How can an antibody grip a surface that is partly oily and partly charged? The target here is a secreted protein, and its site places aromatic rings and prolines beside glutamines, a lysine and a glutamate, spread over a short helix, a strand and loops. A binder has to cover nonpolar groups without leaving polar ones cut off from water or a partner.

The target sequence is: MKRIGLLIAALAAFHATASSPQAWAESERAMRAACLKASGLKNARVEGDIIHYGDDVGYSALFIGGRYPQPFMKNQPGRELCLYQRATQKAAVQAMEGD

The starting antibody Fv is: VH: QVQLVQSGAEVKKPGSSVKVSCKASGYTFTDDFISWVRQAPGQGLEYLGIIDPDDGNINYNEKFKGRVTITADKSTSTAYMELSSLRSEDTAVYYCARFNLDEKGIGEGMDVWGQGTMVTVSS VL: DVVMTQSPLSLPVTLGQPASISCRSSQSLLFIYGTTLLYWFQQRPGQSPRRLIYKVSNRASGVPDRFSGSGSGTDFTLKISRVEAEDVGVYYCMQDTTPPITFGQGTKLEIK

Modelled complex:
């Protein structure tokens, strides 16, 4: 009775946590933090909204703005695209060409 | 022909300072950056910092920020590196090197190197 | 700091035979405009370093065509198709994609 009740309560808490608005907000905070940690720009900030691809692709994306740290770039503004793999919680960034 | 000529070898005591010069010739001094790299005896290469002689803008390796001062004098086409509070582990050959840019302003590395300046720090 | 790891650190080679030196970076060296800021330098005994290869695969002026560079991302290779006596020295990779500029440990090439 107690072991079965604990398993049911654990499963219920897991489902509520996994599907709750707090769980989604936590996931987006983790993504923003991972992307900023992976960034190659100084004074990096997330720009705009997170772009979510479906679970068949399994990635989310966001843009990062900041300044190029390379001396030859003379502190010009730069942008990066961050891809976040939801299953592994890994972020990868790529510098973008300016317009 | 492009050339970087450095000042002569120095012997220093711990706690003192050293200033190494790097005279550039054979190109327009303000067109490219000057970088500084050192090499301890039997060791690899270590970056110290870089200067744009055109506007005097500088980037230091954070490891040396506070002890290294890099300057450039446009009128003499000469860059300088000064290292203060010398320690025995600062014993190294100090190189200047031209850091050239491509047509898009992207770095192409250190294409011309000075002959090196041996700095020996001993008590 | 981006760690640049070279392999091997000591490379004895027979004259006329090929040599290959690996450089691995702790993160991608890809930069804007599709450029990868990875460089190779040669330091002959008693001399200053000399740029061999810039941006992965471009030979510097005056560098013989027996030297070639390749790679992408984090894995790079310098090849010498036929080693000559004048190739003796220490070879360094370098990156300038992420400050500070960092070098590999060096690979000492010797004729055996």
């Amino acid at each position: 009775m107690k072991r079965i009740g604990l398993l049911i309560a654990a499963l219920a808490a897991f489902h509520a946590t996994a599907s709750s608005p707090q769980a989604w907000a936590e996931s987006e905070r983790a993504m923003r933090a991972a992307c900023l940690k992976a960034s190659g720009l100084k004074n990096a900030r997330v720009e705009g909204d997170i772009i979510h691809y479906g679970d068949d692709v399994g990635y989310s994306a966001l843009f990062i703005g900041g300044r190029y740290p390379q001396p030859f770039m003379k502190n010009q503004p730069g942008r990066e695209l961050c891809l976040y793999q939801r299953a592994t919680q890994k972020a990868a960034v790529q510098a973008m060409e300016g317009d | 022909q492009v050339q970087l000529v450095q000042s002569g070898a120095e012997v220093k005591k711990p706690g003192s300072s050293v200033k190494v010069s790097c005279k550039a010739s054979g190109y327009t001094f303000t067109d490219d950056f000057i970088s500084w790299v050192r090499q301890a005896p039997g060791q690899g290469l270590e970056y110290l910092g870089i200067i744009d002689p055109d506007d005097g803008n500088i980037n230091y390796n954070e490891k040396f920020k506070g002890r290294v001062t890099i300057t450039a004098d446009k009128s003499t086409s000469t860059a300088y590196m000064e290292l203060s509070s010398l320690r025995s582990e600062d014993t190294a050959v100090y190189y200047c090197a031209r850091f050239n840019l491509d047509e898009k302003g992207i770095g192409e590395g250190m294409d011309v190197w000075g002959q090196g300046t041996m700095v020996t720090v001993s008590s | 700091d981006v760690v640049m790891t070279q392999s091997p650190l000591s490379l004895p080679v027979t004259l006329g035979q090929p040599a290959s030196i690996s450089c691995r970076s702790s993160q991608s060296l890809l930069f804007i405009y599709g450029t990868t800021l990875l460089y190779w330098f040669q330091q002959r005994p008693g001399q200053s370093p000399r740029r061999l290869i810039y941006k992965v695969s471009n030979r510097a002026s005056g560098v013989p065509d027996r030297f070639s560079g390749s790679g992408s991302g984090t894995d790079f290779t310098l090849k010498i198709s036929r080693v000559e006596a004048e190739d003796v020295g220490v070879y360094y990779c370098m990156q300038d994609t992420t400050p500070p500029i960092t070098f590999g440990q060096g690979t000492k090439l010797e004729i055996k």

Binder residues are marked heavy or light, and numbering runs sequentially along each chain rather than by an antibody scheme. Every structure and outcome comes from a computational model, and none has been confirmed by experiment. Each mutant is made from, and compared with, the baseline, meaning the best design so far.

## Light D96L

What happens when an aspartate in CDR-L3 becomes leucine? Light D96L is predicted to bind better and becomes the baseline. The model cannot place the starting antibody reliably, but it settles this mutant with light L96 against target F72. A nonpolar side chain probably suits that ring better than a carboxylate, which is costly to bury.

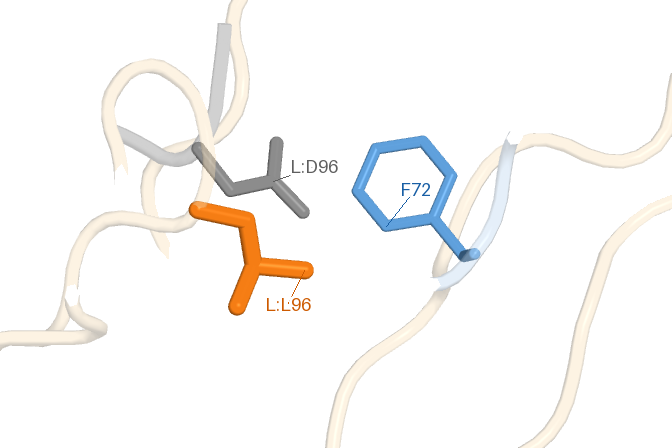
Light D96L is shown near target F72, with the old side chain gray, the new one orange and the target blue. Here and below, any dashes link polar atoms that lie close in one sampled model; the text goes by what most predictions agree on, which may be fewer bonds.

## Light Y33R

Would arginine in CDR-L1 profit from a nearby target glutamate? With light Y33R, predicted binding is about the same, so the baseline stays. The tyrosine rests against target E97, whereas the arginine only grazes it. Opposite charges in proximity do not guarantee a salt bridge.

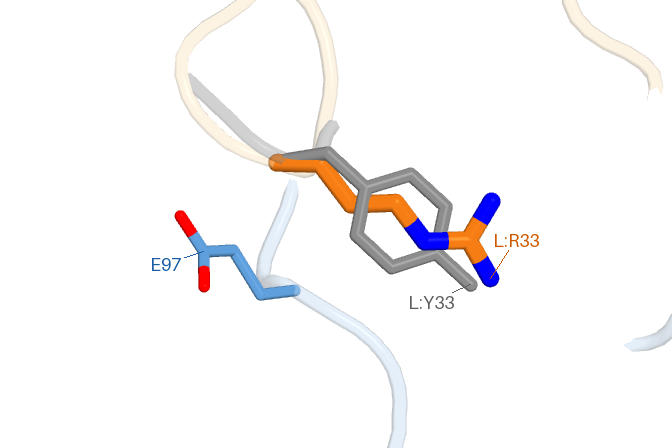
Light Y33R is shown with target E97, the old binder superimposed on the new pose.

## Heavy F33P

Can proline stand in for phenylalanine in CDR-H1? Heavy F33P is predicted to bind far worse and is dropped. The phenylalanine touches target P71, F72 and K74, while the mutant has no dependable placement. Losing the broad ring may be compounded by proline's constraint on the backbone.

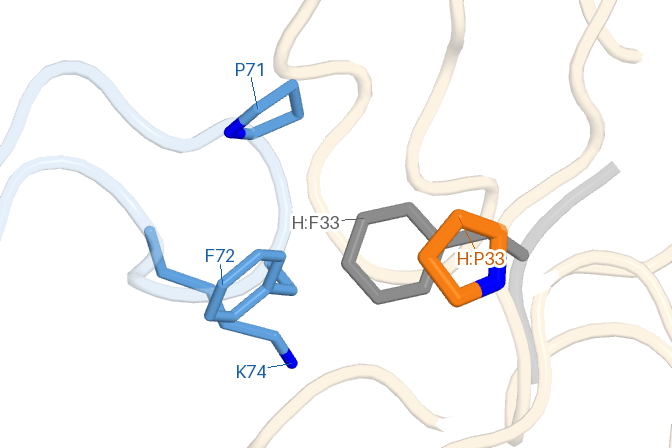
Heavy F33P is shown with target P71, F72 and K74.

## Light F31R

How does arginine fare in place of the phenylalanine in CDR-L1? By the model, light F31R is far less likely to bind, and it is set aside. Light F31 lies against target Y68, Q70, F72 and M73, and with arginine the pose becomes uncertain. A flexible, charged chain seems a poor match for this largely nonpolar patch.

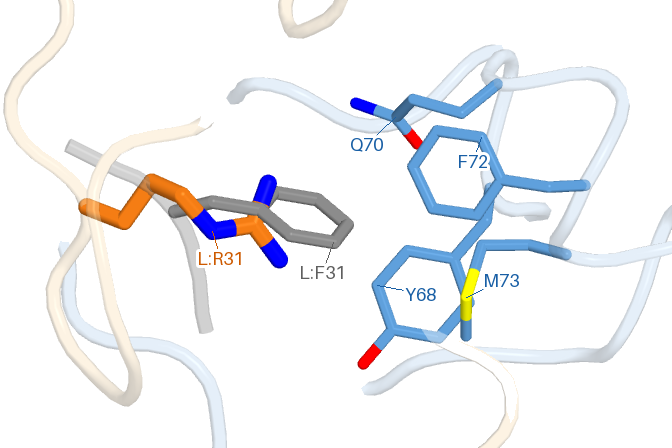
Light F31R is overlaid on the baseline's pose, with target Y68, Q70, F72 and M73.

## Light P99W

What does a much larger ring do in CDR-L3? Light P99W leaves predicted binding essentially unchanged and is not adopted. Proline touches target P69 and Q70, while tryptophan meets target P71 instead. Meanwhile heavy F33 loses target P71 and heavy I106 loses target F72, so gains and losses may cancel.

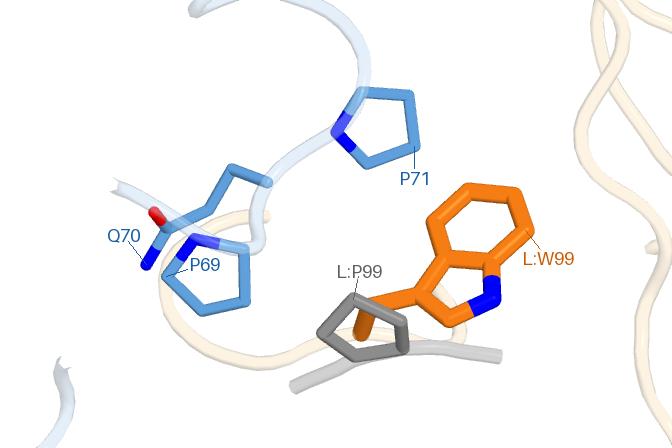
Light P99W is shown with target P69, Q70 and P71.

## Light T97E

Does the side chain matter where a residue bonds through its backbone? Light T97E is predicted to bind far more weakly, so threonine stays. The backbone of light T97, in CDR-L3, hydrogen-bonds to target Q70, and the mutant cannot be placed with confidence. That bond alone does not explain the result, though the added negative charge may be unwelcome here.

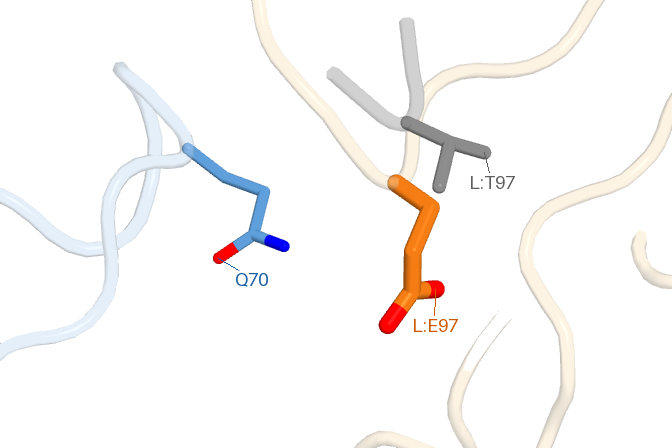
Light T97E is shown with target Q70.

## Light I32M

Are two nonpolar residues of similar size interchangeable in CDR-L1? Light I32M is predicted to bind worse and is not kept. Isoleucine sits against target Y68 and A95, but methionine leaves the model unsure of the complex. The stiffer, branched shape may fit this spot more closely.

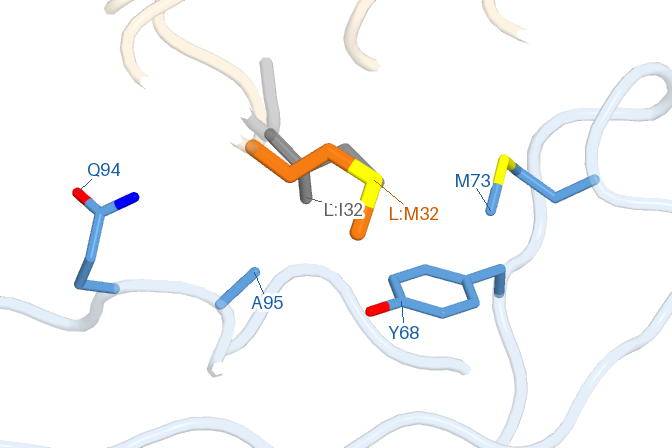
Light I32M is shown with target Y68, M73, Q94 and A95.

## Heavy F33G

What if the CDR-H1 phenylalanine loses its side chain altogether? The model finds heavy F33G less likely to bind, and the baseline stands. The ring that met target P71, F72 and K74 is gone, and no reliable pose emerges. The penalty is milder than with proline, consistent with a useful ring and an extra cost for restricting the loop.

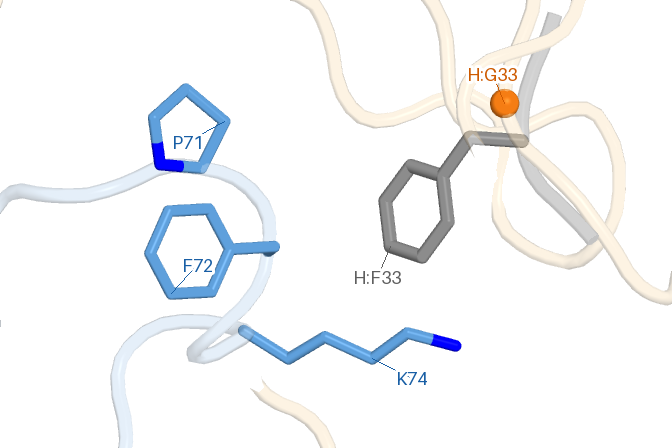
Heavy F33G is shown with target P71, F72 and K74.

## Light F31W

Would a larger aromatic residue suit the CDR-L1 phenylalanine's place? Light F31W is predicted to bind more weakly and is discarded. Phenylalanine's fit against target Y68, Q70, F72 and M73 gives way to an uncertain arrangement. Tryptophan costs less than arginine, which suggests that aromatic character helps but size and shape also count.

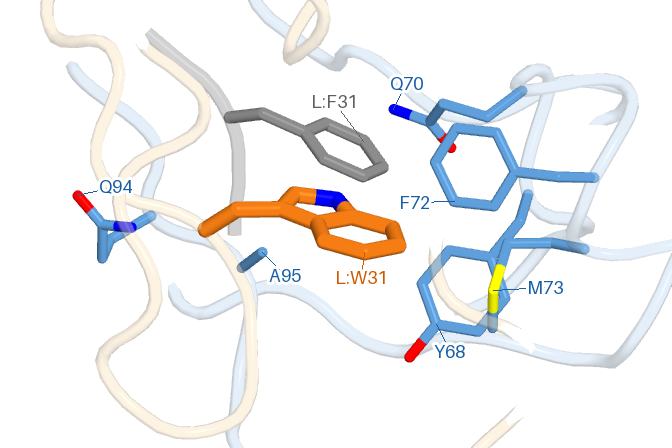
Light F31W is shown with target Y68, Q70, F72, M73, Q94 and A95.

## Heavy N57D

What follows from turning an amide in CDR-H2 into an acid? Heavy N57D is predicted to bind more tightly and joins light D96L in the baseline. Asparagine makes no consistent target contact, whereas aspartate lies against target K74 and forms a salt bridge with it. Heavy D55 also gains a bridge to that lysine, and light Y33 gains a backbone hydrogen bond to target E97. These polar gains apparently outweigh the lost contacts of heavy F33 with target P71 and heavy I106 with target F72.

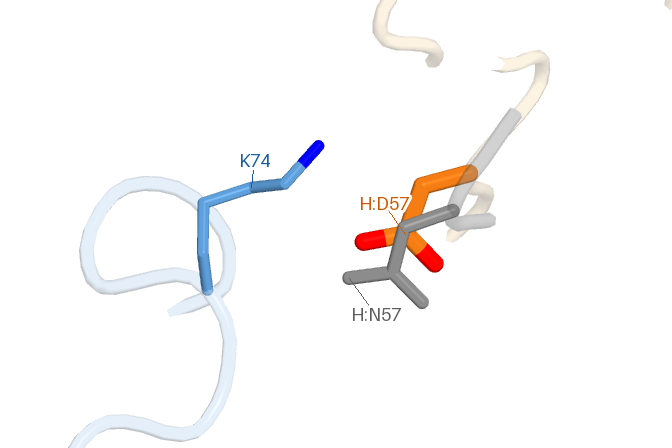
Heavy N57D is shown with target K74.

## Heavy I50Y

How does tyrosine, with its ring and hydroxyl, compare with isoleucine in CDR-H2? Heavy I50Y is predicted to bind worse, so isoleucine remains. Both touch target P71, and tyrosine adds a hydrogen bond to the backbone of target F72. Heavy D52 also gains packing against target K74, as does heavy I106 against target F72. These additions do not explain the decline, a reminder that more contacts need not mean a better design.

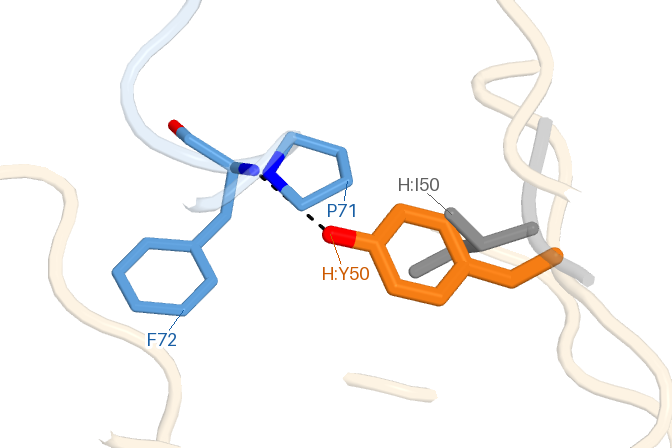
Heavy I50Y is shown with target P71 and F72.

## Heavy G107V

Is there room for a side chain at this CDR-H3 glycine? Heavy G107V is less likely to bind, by the model, and is left behind. Glycine only brushes target F72, and valine makes fuller contact. However, heavy F99 and L101 both lose that ring, and light Y33 loses its backbone bond to target E97. Valine may win its place by displacing its neighbours.

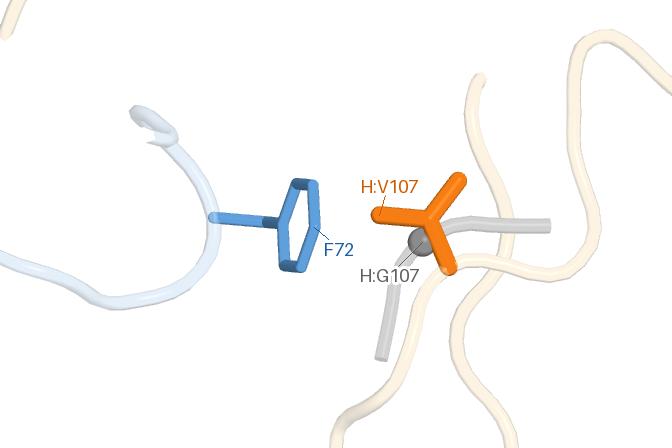
Heavy G107V is shown with target F72.

## Light F31L

Can a nonpolar side chain without a ring do the CDR-L1 phenylalanine's job? Light F31L is predicted to bind far worse and is rejected. Leucine keeps target Y68 but loses target Q70, F72 and M73, and the backbone bond from light Y33 to target E97 also disappears. A flat ring appears necessary to span this patch.

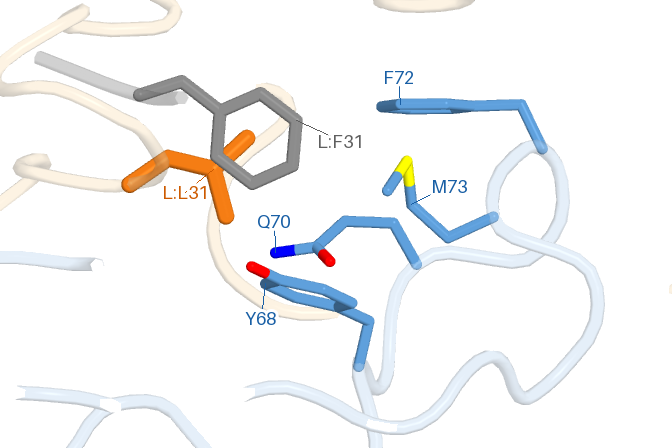
Light F31L is shown with target Y68, Q70, F72 and M73.

## Light T97M

What does a long, uncharged replacement do where glutamate was tried in CDR-L3? The model finds light T97M more likely to bind, and it enters the baseline. The backbone bond to target Q70 persists. Elsewhere, heavy I106 regains target F72, light L30 gains a backbone hydrogen bond to target Q94, and light F31 reaches target A95, while light P99 loses target Q70. Methionine adds no target contact of its own, so its benefit may be indirect. The result also suggests that glutamate's problem is charge rather than length.

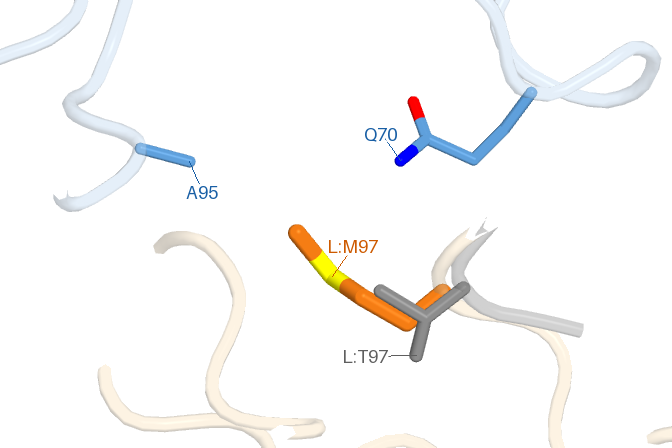
Light T97M is shown with target Q70 and A95.

## Light F31N

Could a small amide serve in place of the CDR-L1 ring? Light F31N is predicted to bind far more weakly, and phenylalanine is retained. The ring now touches target Y68, Q70, F72, M73 and A95, whereas asparagine yields no trustworthy pose. It is probably too small and polar to cover that surface.

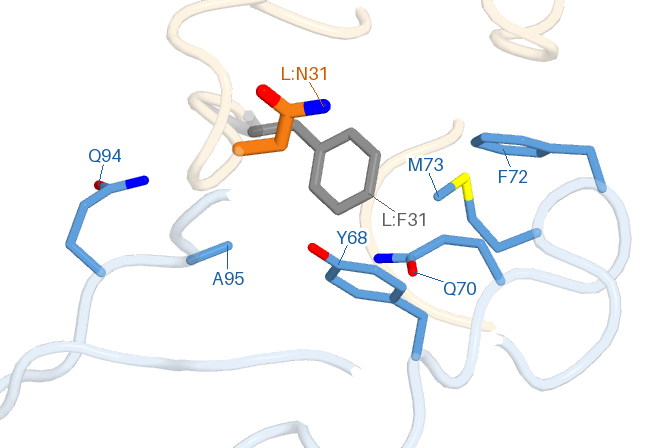
Light F31N is overlaid on the baseline's pose, with target Y68, Q70, F72, M73, Q94 and A95.

## What this target wants

The best design overall combines light D96L/T97M with heavy N57D. It is predicted to bind far better than the start, and its interface is modelled with confidence.

Its sequence is: VH: QVQLVQSGAEVKKPGSSVKVSCKASGYTFTDDFISWVRQAPGQGLEYLGIIDPDDGDINYNEKFKGRVTITADKSTSTAYMELSSLRSEDTAVYYCARFNLDEKGIGEGMDVWGQGTMVTVSS VL: DVVMTQSPLSLPVTLGQPASISCRSSQSLLFIYGTTLLYWFQQRPGQSPRRLIYKVSNRASGVPDRFSGSGSGTDFTLKISRVEAEDVGVYYCMQLMTPPITFGQGTKLEIK

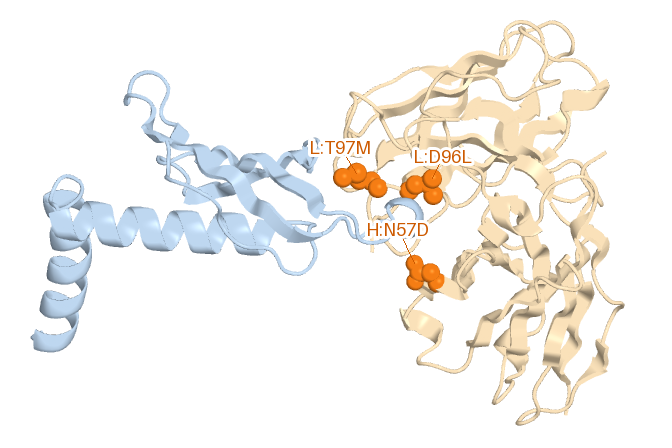
The whole final complex is shown with the target pale blue, the binder pale orange and the side chains that differ from the start as orange spheres.

The predictions favor a nonpolar enclosure around target F72, built from light F31 and L96 and heavy F33, F99, L101 and I106. Phenylalanine is preferred to every replacement tried at light 31 and heavy 33. Isoleucine is favored at light 32, beside target Y68 and A95, and at heavy 50, against target P71.

Around this core, they favor acidic CDR-H2 residues near target K74: in the final model, heavy D52 and D55 form the salt bridges while heavy D57 lies against the lysine. Backbone hydrogen bonds link light L30 to target Q94 and light M97 to target Q70, with uncharged methionine the best residue tried at light 97. Light 33 and 99 each tolerate the one replacement tested, without gain.

The predictions argue against acids at light 96 and 97, against removing either key phenylalanine or enlarging the one at light 31, and against extra bulk at heavy 50 or 107, even when it adds a contact.